The target was the ribonuclease P protein component from Chloroflexota.

Target sequence: MKKELRIRKPLDFSHVYTNGRSWVNGLLVLKALHVDNSHESRFGFTVARRTGNTVVRNTVKRRLRESVRHTLVKDGWDMIFVARQKAAVVSYQELRDAVQSILSKANLLTIDRQEKT

Starting nanobody, numbered sequentially along the chain like the target: QVQLQESGGGLVQAGGSLRLSCAASGGDTVLLANGWFRQAPGKEREFVAASDLLFDTTYYADSVRGRFTISRDNAKNTVYLEMNSLKPEDTAVYYCAANDIFRGNVVSRSDYPFWGQGTQVTVSS

The predicted pose of the binder on its target:
Amino acid sequence: MKKELRIRKPLDFSHVYTNGRSWVNGLLVLKALHVDNSHESRFGFTVARRTGNTVVRNTVKRRLRESVRHTLVKDGWDMIFVARQKAAVVSYQELRDAVQSILSKANLLTIDRQEKT
Amino acid sequence: QVQLQESGGGLVQAGGSLRLSCAASGGDTVLLANGWFRQAPGKEREFVAASDLLFDTTYYADSVRGRFTISRDNAKNTVYLEMNSLKPEDTAVYYCAANDIFRGNVVSRSDYPFWGQGTQVTVSS
């Protein structure tokens, strides 16, 4: 199981937002910036204050982290998942499927190692 | 870099209608918010309307509510402002704005790093 690494510095978040590419699906926006093939990918999770109270927002963040922790992704990227409002009212499985789908759309999944070989 | 290009401005009589367009180009980024602002001669640039992708919500200044409608066509990466029941007081340069970073205050000019060059709307009496 891959260890989740977090983007921590405000400047690193800003670099991804400013210079990264982005994708969207019904539940999420993904912002991702290629950094260096030699480092492990790092993750950020954003849930806007308007999404709900602290409990709601923390629940969404926790579910996003869990979904990403169990997902095999390419190395070398800084990735920020931004929750859209609907992400707060769907099931965990729906959220996990959205994480898989947006990463597939971005071509950031580790391709076919678990599914085909 | 995101680049924004307005079109659709012009001269129209009071009570008339006009549709402004704002086409975005220059990147692989998803715009999270789109805004329209306007500036009349001698006045500060003021908020008109905004659309927020994260909340699927639109916002309007009180002076235009019920008369103006913001919409977007994600396939064309274009935002529109439908202006109906136009008044001479609506005469201004209209600017489109966009952001690709959530900042949480789509009615504020400071929320927007990207701006168009503006299009003149003149409403005659």

All structures and binding outcomes described here came from computational prediction, and none was measured.

## Design 1: L54V

The CDR2 mutation L54V decreased predicted affinity relative to the starting nanobody, which served as the first parent sequence. L54 had rested against V82 on a target strand and formed a main-chain hydrogen bond with target Q85. With valine, no reliable binding pose emerged. Valine is shorter and branches closer to the backbone, which may have mattered in this sequence, but there were no new contacts to test that idea against. Leucine was retained.

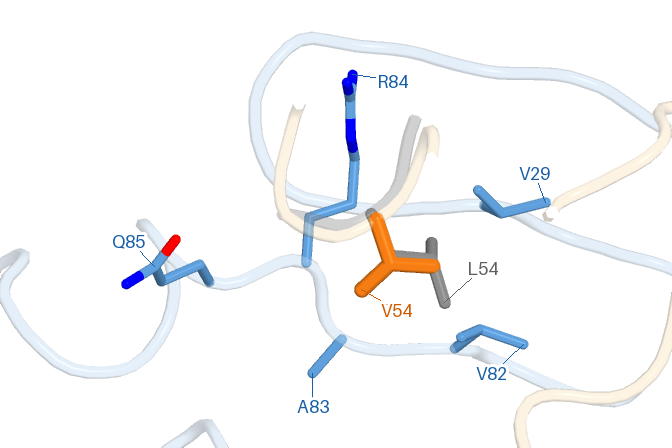
L54V beside target V82, R84 and Q85, with the old side chain in gray, the new one in orange and target residues in blue. These views use one predicted model apiece and draw its polar contacts as dashes; the discussion ignores those that don't recur across predictions.

## Design 2: T29S, F55M and D100Y

Together, T29S in CDR1, F55M in CDR2 and D100Y in CDR3 were computed to be favorable. Serine kept threonine's hydrogen bonds to target S22 and K31. Methionine lay against target R50 and Q85, as phenylalanine had, but no longer reached A48. Tyrosine gave up aspartate's salt bridge and backbone hydrogen bond to target K31, and only grazed that residue and Y17.

Neighboring binder residues took up the vacated contacts: V30 gained a backbone hydrogen bond to target K31, L32 settled against the same lysine, and L54 reached target A48. Meanwhile, binder V30 lost contact with target W23, and binder F102 with target A48. No single mutation could be credited, and all three entered the parent sequence.

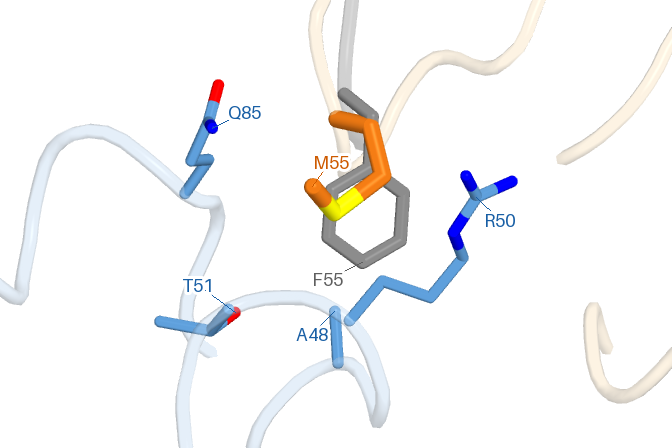
F55M with target A48, R50, T51 and Q85.

## Design 3: D56W

Predicted affinity fell sharply with D56W in CDR2. D56 made only glancing contact with target R84 in the parent sequence, although the pair had formed a salt bridge in the starting nanobody. The tryptophan variant could not be placed on the target with confidence. Losing a negative charge near the arginine, adding a bulky ring, or both could have been responsible. Aspartate stayed.

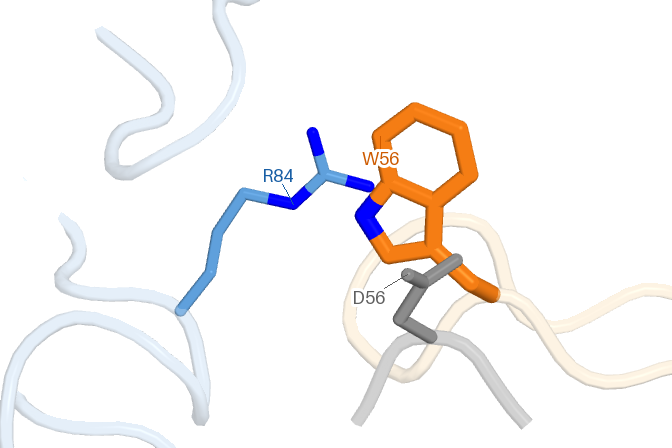
D56W next to target R84.

## Design 4: L32F

L32F, in CDR1, left predicted affinity essentially unchanged. Leucine had leaned on target V29 and K31, and the larger phenylalanine extended that contact to Y17 and V82. At the same time, binder S29 lost its hydrogen bonds to target S22 and K31. The wider nonpolar contact may have been offset by this polar loss nearby, and the mutation was not carried forward.

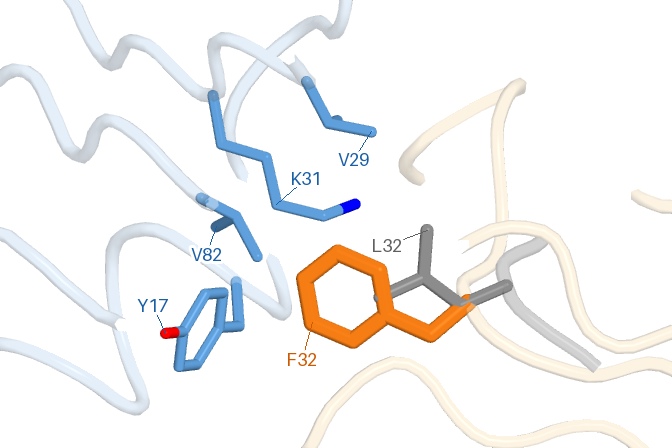
L32F among target Y17, V29, K31 and V82.

## Design 5: R103K

The CDR3 mutation R103K was computed to be neutral. Arginine had only brushed R49 in a target loop, and lysine made no consistent contact with the target. Exchanging one long, positively charged side chain for another at the edge of the interface apparently mattered little. The parent sequence kept R103.

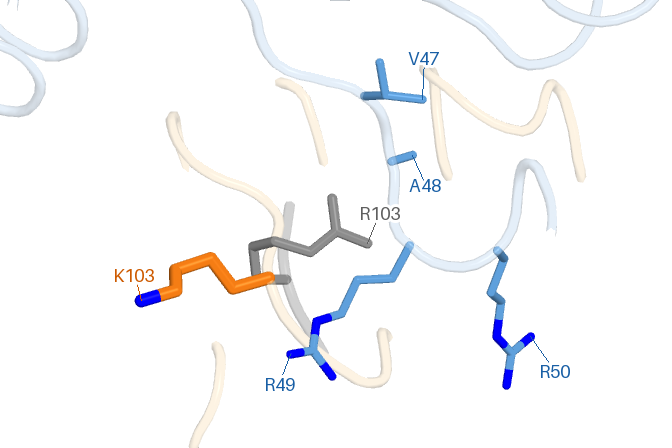
R103K near target A48, R49 and R50.

## Design 6: S29G

With S29G in CDR1, predicted affinity held steady. Removing the side chain eliminated serine's hydrogen bonds to target S22 and K31, leaving glycine in faint contact with S22. However, the adjacent binder residue D28 gained a main-chain hydrogen bond with target S22. This backbone pairing may have compensated, suggesting that the hydroxyl was dispensable as long as the loop stayed close to the target strand. Serine was kept.

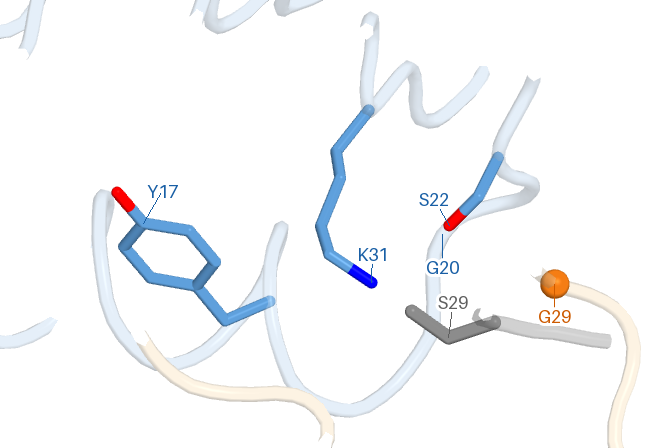
S29G with target Y17, G20, S22 and K31.

## Design 7: F102P

F102P in CDR3 produced a large increase in predicted affinity. Neither the phenylalanine in the parent sequence nor the new proline touched the target consistently, so direct contacts did not explain the gain. The differences appeared in CDR1, where S29 acquired a main-chain hydrogen bond with target G20 and V30 lost contact with target V24. Proline restricts backbone rotation and might have held CDR3 in a shape that let the other loops sit better, though this was only an inference. The design became the parent sequence.

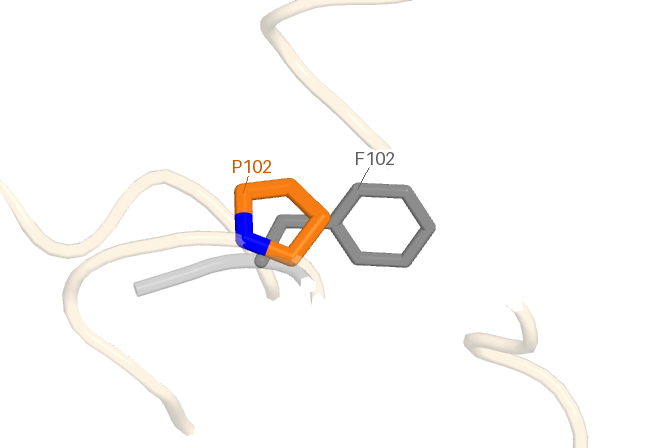
F102P, with no target residue close enough to be drawn.

## Design 8: S29M, L53T and D56E

Combining S29M in CDR1 with L53T and D56E in CDR2 was computed to be strongly unfavorable. In the parent sequence, S29 was hydrogen bonded to the backbone of target Y17 and G20, as well as to S22 and K31. Binder L53 lay against target V24 and bonded through its backbone to R84, which binder D56 contacted only lightly.

The variant had no dependable pose. Methionine put a longer side chain with no hydroxyl into a polar site, threonine offered less nonpolar surface than leucine, and glutamate moved the negative charge outward. Their effects could not be separated, and none was adopted.

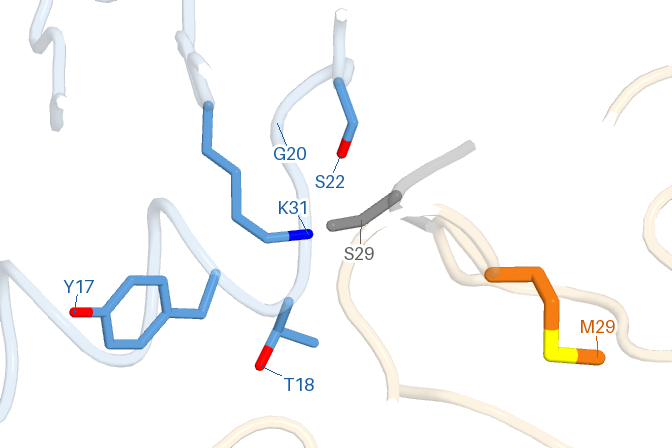
S29M with target Y17, T18, G20, S22 and K31, shown with the variant laid onto the parent's pose.

## Design 9: V30D

Predicted affinity decreased steeply with the CDR1 mutation V30D. Valine had sat against target S22 while its backbone formed hydrogen bonds to S22 and K31. With aspartate, the model found no convincing arrangement of the complex. A carboxylate pressed against the target strands would probably have had to shed water at a cost that nearby target K31 did not repay. Valine remained in the parent sequence.

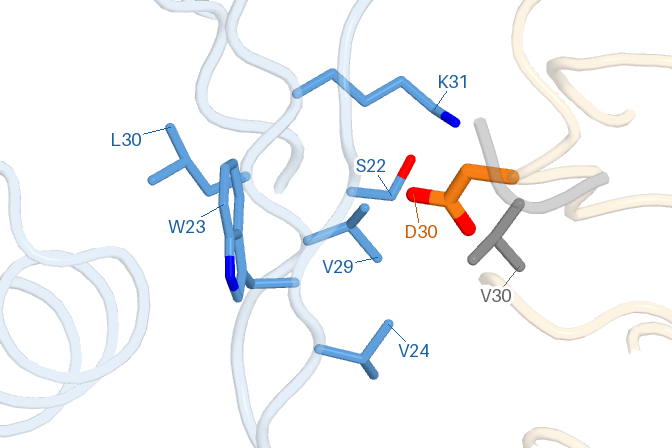
V30D with target S22, V24, V29 and K31, shown with the variant laid onto the parent's pose.

## Design 10: I101W

I101W, in CDR3, was highly unfavorable in the prediction. Isoleucine had rested on Y17 in a target helix. Tryptophan kept that contact and also reached target V82, while binder G104 gained a backbone hydrogen bond to target R50.

CDR1, however, was disturbed. S29 exchanged its main-chain bond with target G20 for a side-chain bond and lost its hydrogen bond to target K31, and binder L32 also came away from K31. The large ring may have crowded the space between the loops and the target, so isoleucine was retained.

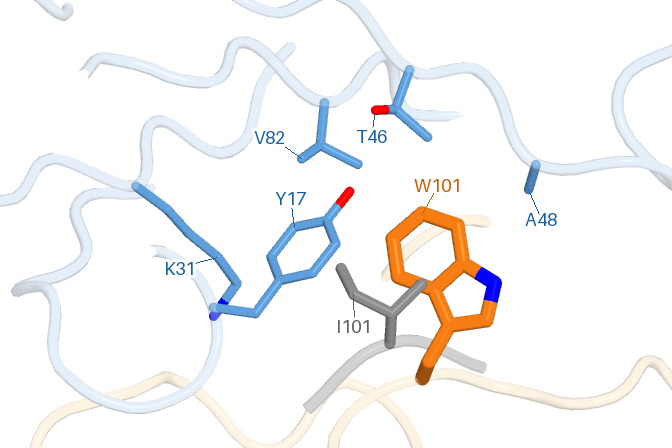
I101W among target Y17, K31, T46, A48 and V82.

## Design 11: I101T

The mutation I101T made no appreciable difference to predicted affinity. Threonine, branched like isoleucine but smaller and more polar, still lay against target Y17. Binder P102 now touched target Y17 and T46, and binder V30 regained target V24. In exchange, binder L53 left V24 and binder S29 lost its main-chain bond with target G20. Considered alongside tryptophan, this suggested that compact size mattered more at position 101 than a fully nonpolar side chain. The parent sequence was unchanged.

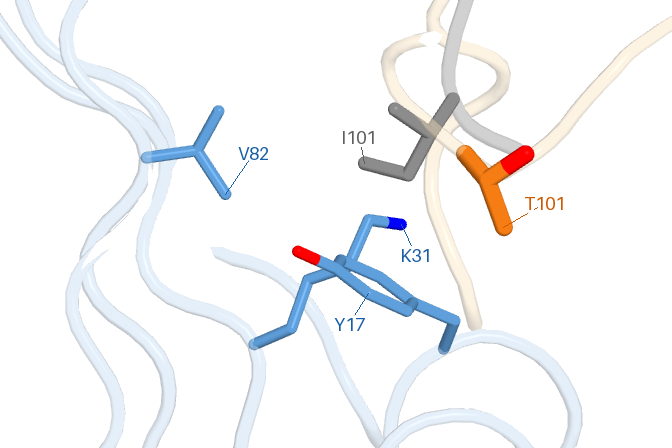
I101T with target Y17, K31 and V82.

## Design 12: S29R

S29R in CDR1 lowered predicted affinity. Serine's hydrogen bonds with target Y17, G20, S22 and K31 disappeared, and arginine found no lasting contact to replace them. Binder L32 also lost its hold on target K31. Because glycine had been tolerated in an earlier parent sequence, the missing hydroxyl was probably not the whole explanation. Arginine's length, and its positive charge near the target lysine, were likelier causes. Serine stayed.

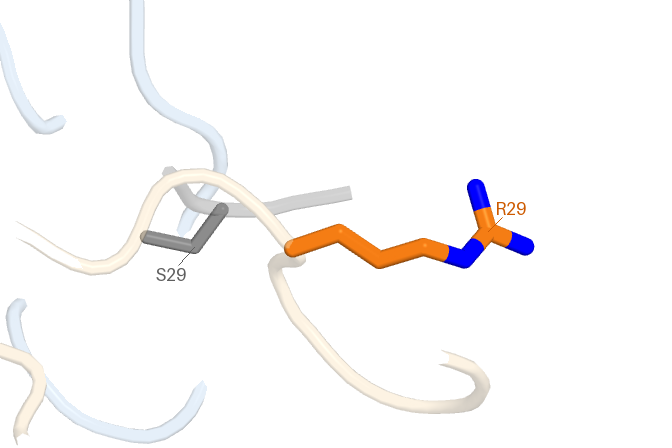
S29R, with the old binder laid onto the new pose and no target residue close enough to be drawn.

## Design 13: D28E

Predicted affinity was about the same after D28E in CDR1. Aspartate had skimmed target G20, R21 and S22, whereas the longer glutamate lay against R21. The negative charge was preserved, but no salt bridge with the arginine appeared, which may explain why the extra reach brought no benefit. D28 was kept.

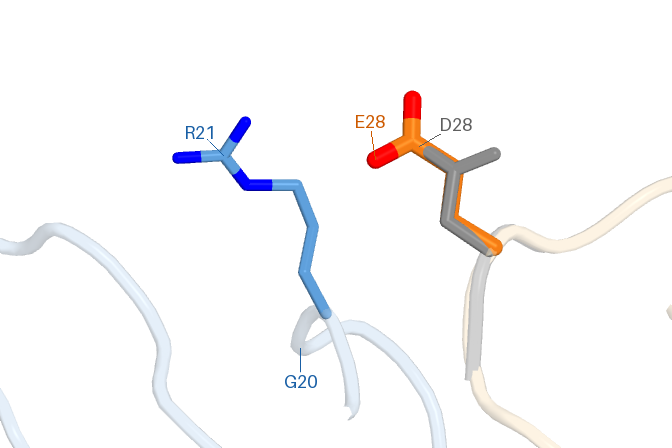
D28E beside target G20 and R21.

## Design 14: V30I

The CDR1 mutation V30I increased predicted affinity. Isoleucine reproduced valine's interactions, with backbone hydrogen bonds to target S22 and K31 and its side chain against S22. The contacts therefore did not account for the improvement. Both residues are branched near the backbone and suit an extended chain, and the added carbon may simply have filled the site more snugly. A preference for nonpolar packing would also fit the result with aspartate. I30 joined the parent sequence.

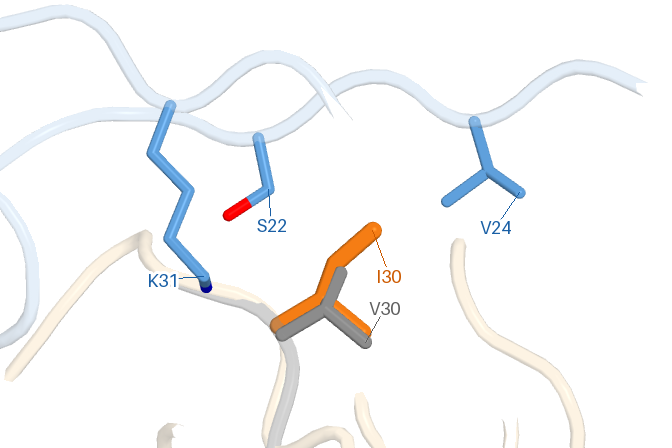
V30I with target S22, V24 and K31.

## Design 15: L54V

In the updated parent sequence, L54V in CDR2 was computed to be roughly neutral. Valine no longer reached target A48, but it preserved the contact with V82 and the main-chain hydrogen bond with Q85. Binder Y59 gained a hydrogen bond to target R50, and binder I101 traded contact with target K31 for V82.

The same mutation had decreased predicted affinity in the starting nanobody, so its effect depended on the surrounding sequence. The mutations acquired since then may have made the interface better able to absorb a shorter side chain. Leucine was retained.

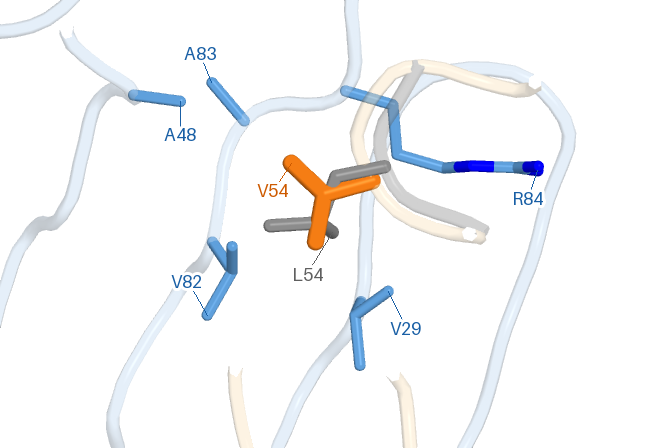
L54V with target V29, A48, V82, A83 and R84.

## Design 16: L54H

A large decrease in predicted affinity followed L54H in CDR2. Histidine kept leucine's contacts with target A48 and V82 and its main-chain bond with Q85, and it added hydrogen bonds to the backbone of target A48 and A83. The only contact lost was between binder I101 and target K31, so the contacts alone gave little reason for so large a drop. Burying a polar ring in a site that had accepted aliphatic side chains may have cost more than the new bonds returned. The mutation was dropped.

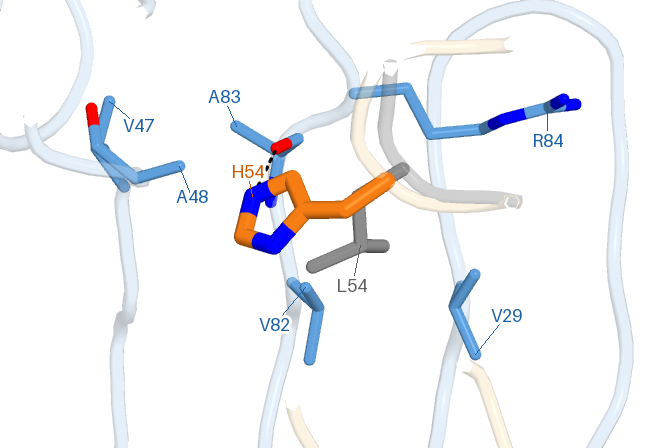
L54H among target V29, V47, A48, V82 and A83.

## Design 17: S29M, L54W and Y100G

S29M in CDR1, L54W in CDR2 and Y100G in CDR3 together reduced predicted affinity severely. In the parent sequence, S29 had held its polar network, L54 had nestled against target A48 and V82, and Y100 had come to rest on target Y17 and T18. The variant yielded no trustworthy pose. Methionine and tryptophan added bulk at positions where larger residues had already fared poorly, while glycine removed an aromatic contact and could have loosened CDR3. Any of these might have contributed, and none was carried forward.

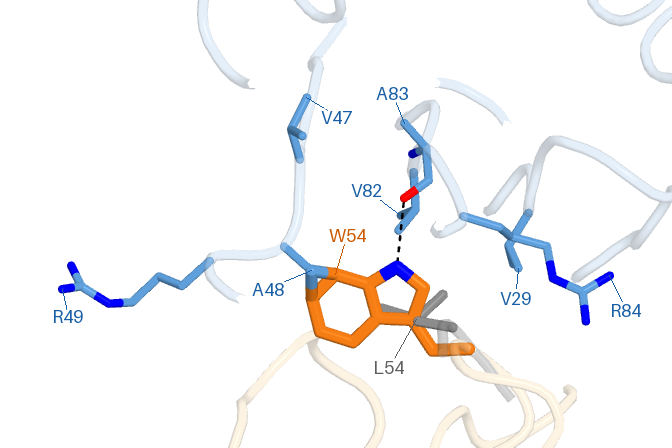
L54W with target V29, A48, R49, V82 and R84.

## The final sequence

Design 14 was the best overall. It carried T29S, V30I, F55M, D100Y and F102P, and its predicted affinity was far higher than that of the starting nanobody, although confidence in the modelled interface was only moderate.

Final nanobody: QVQLQESGGGLVQAGGSLRLSCAASGGDSILLANGWFRQAPGKEREFVAASDLLMDTTYYADSVRGRFTISRDNAKNTVYLEMNSLKPEDTAVYYCAANYIPRGNVVSRSDYPFWGQGTQVTVSS

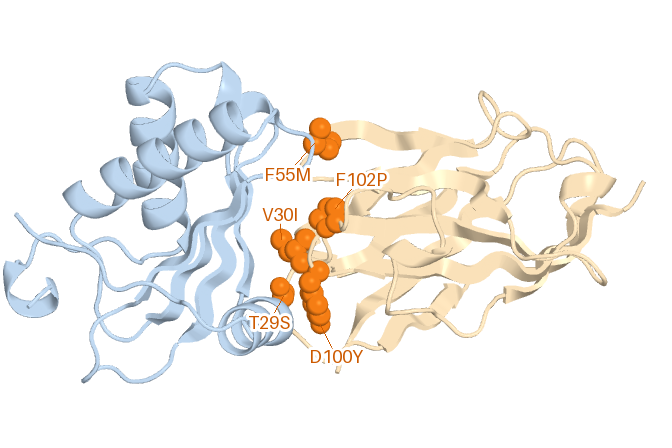
The final complex, with the target in pale blue, the binder in pale orange and the side chains that differed from the start as orange spheres.

## What the predictions favored

In CDR1, the predictions favored close backbone contact around target S22 and K31. This went with a small residue at binder position 29 and a branched nonpolar one at 30, preferably isoleucine. Leucine or phenylalanine served at 32, and either acidic residue at 28.

In CDR2, leucine at 54 was the most dependable choice against target A48 and V82, with valine tolerated only in a later parent sequence. Binder L53 met target V24 and R84, M55 lay along target R50 and Q85, and D56 formed a salt bridge with R84 in the final model.

In CDR3, the predictions favored a compact residue at 101 against target Y17, and proline at 102 despite its lack of steady contact. Y100 also covered target Y17 and T18, but like M55 it was never tested alone.

The substitutions to avoid, according to the predictions, were arginine at 29, aspartate at 30, histidine at 54 and tryptophan at 56 or 101. Extra contacts from a larger side chain did not by themselves raise predicted affinity, and the favored designs kept CDR1 seated against the target strands.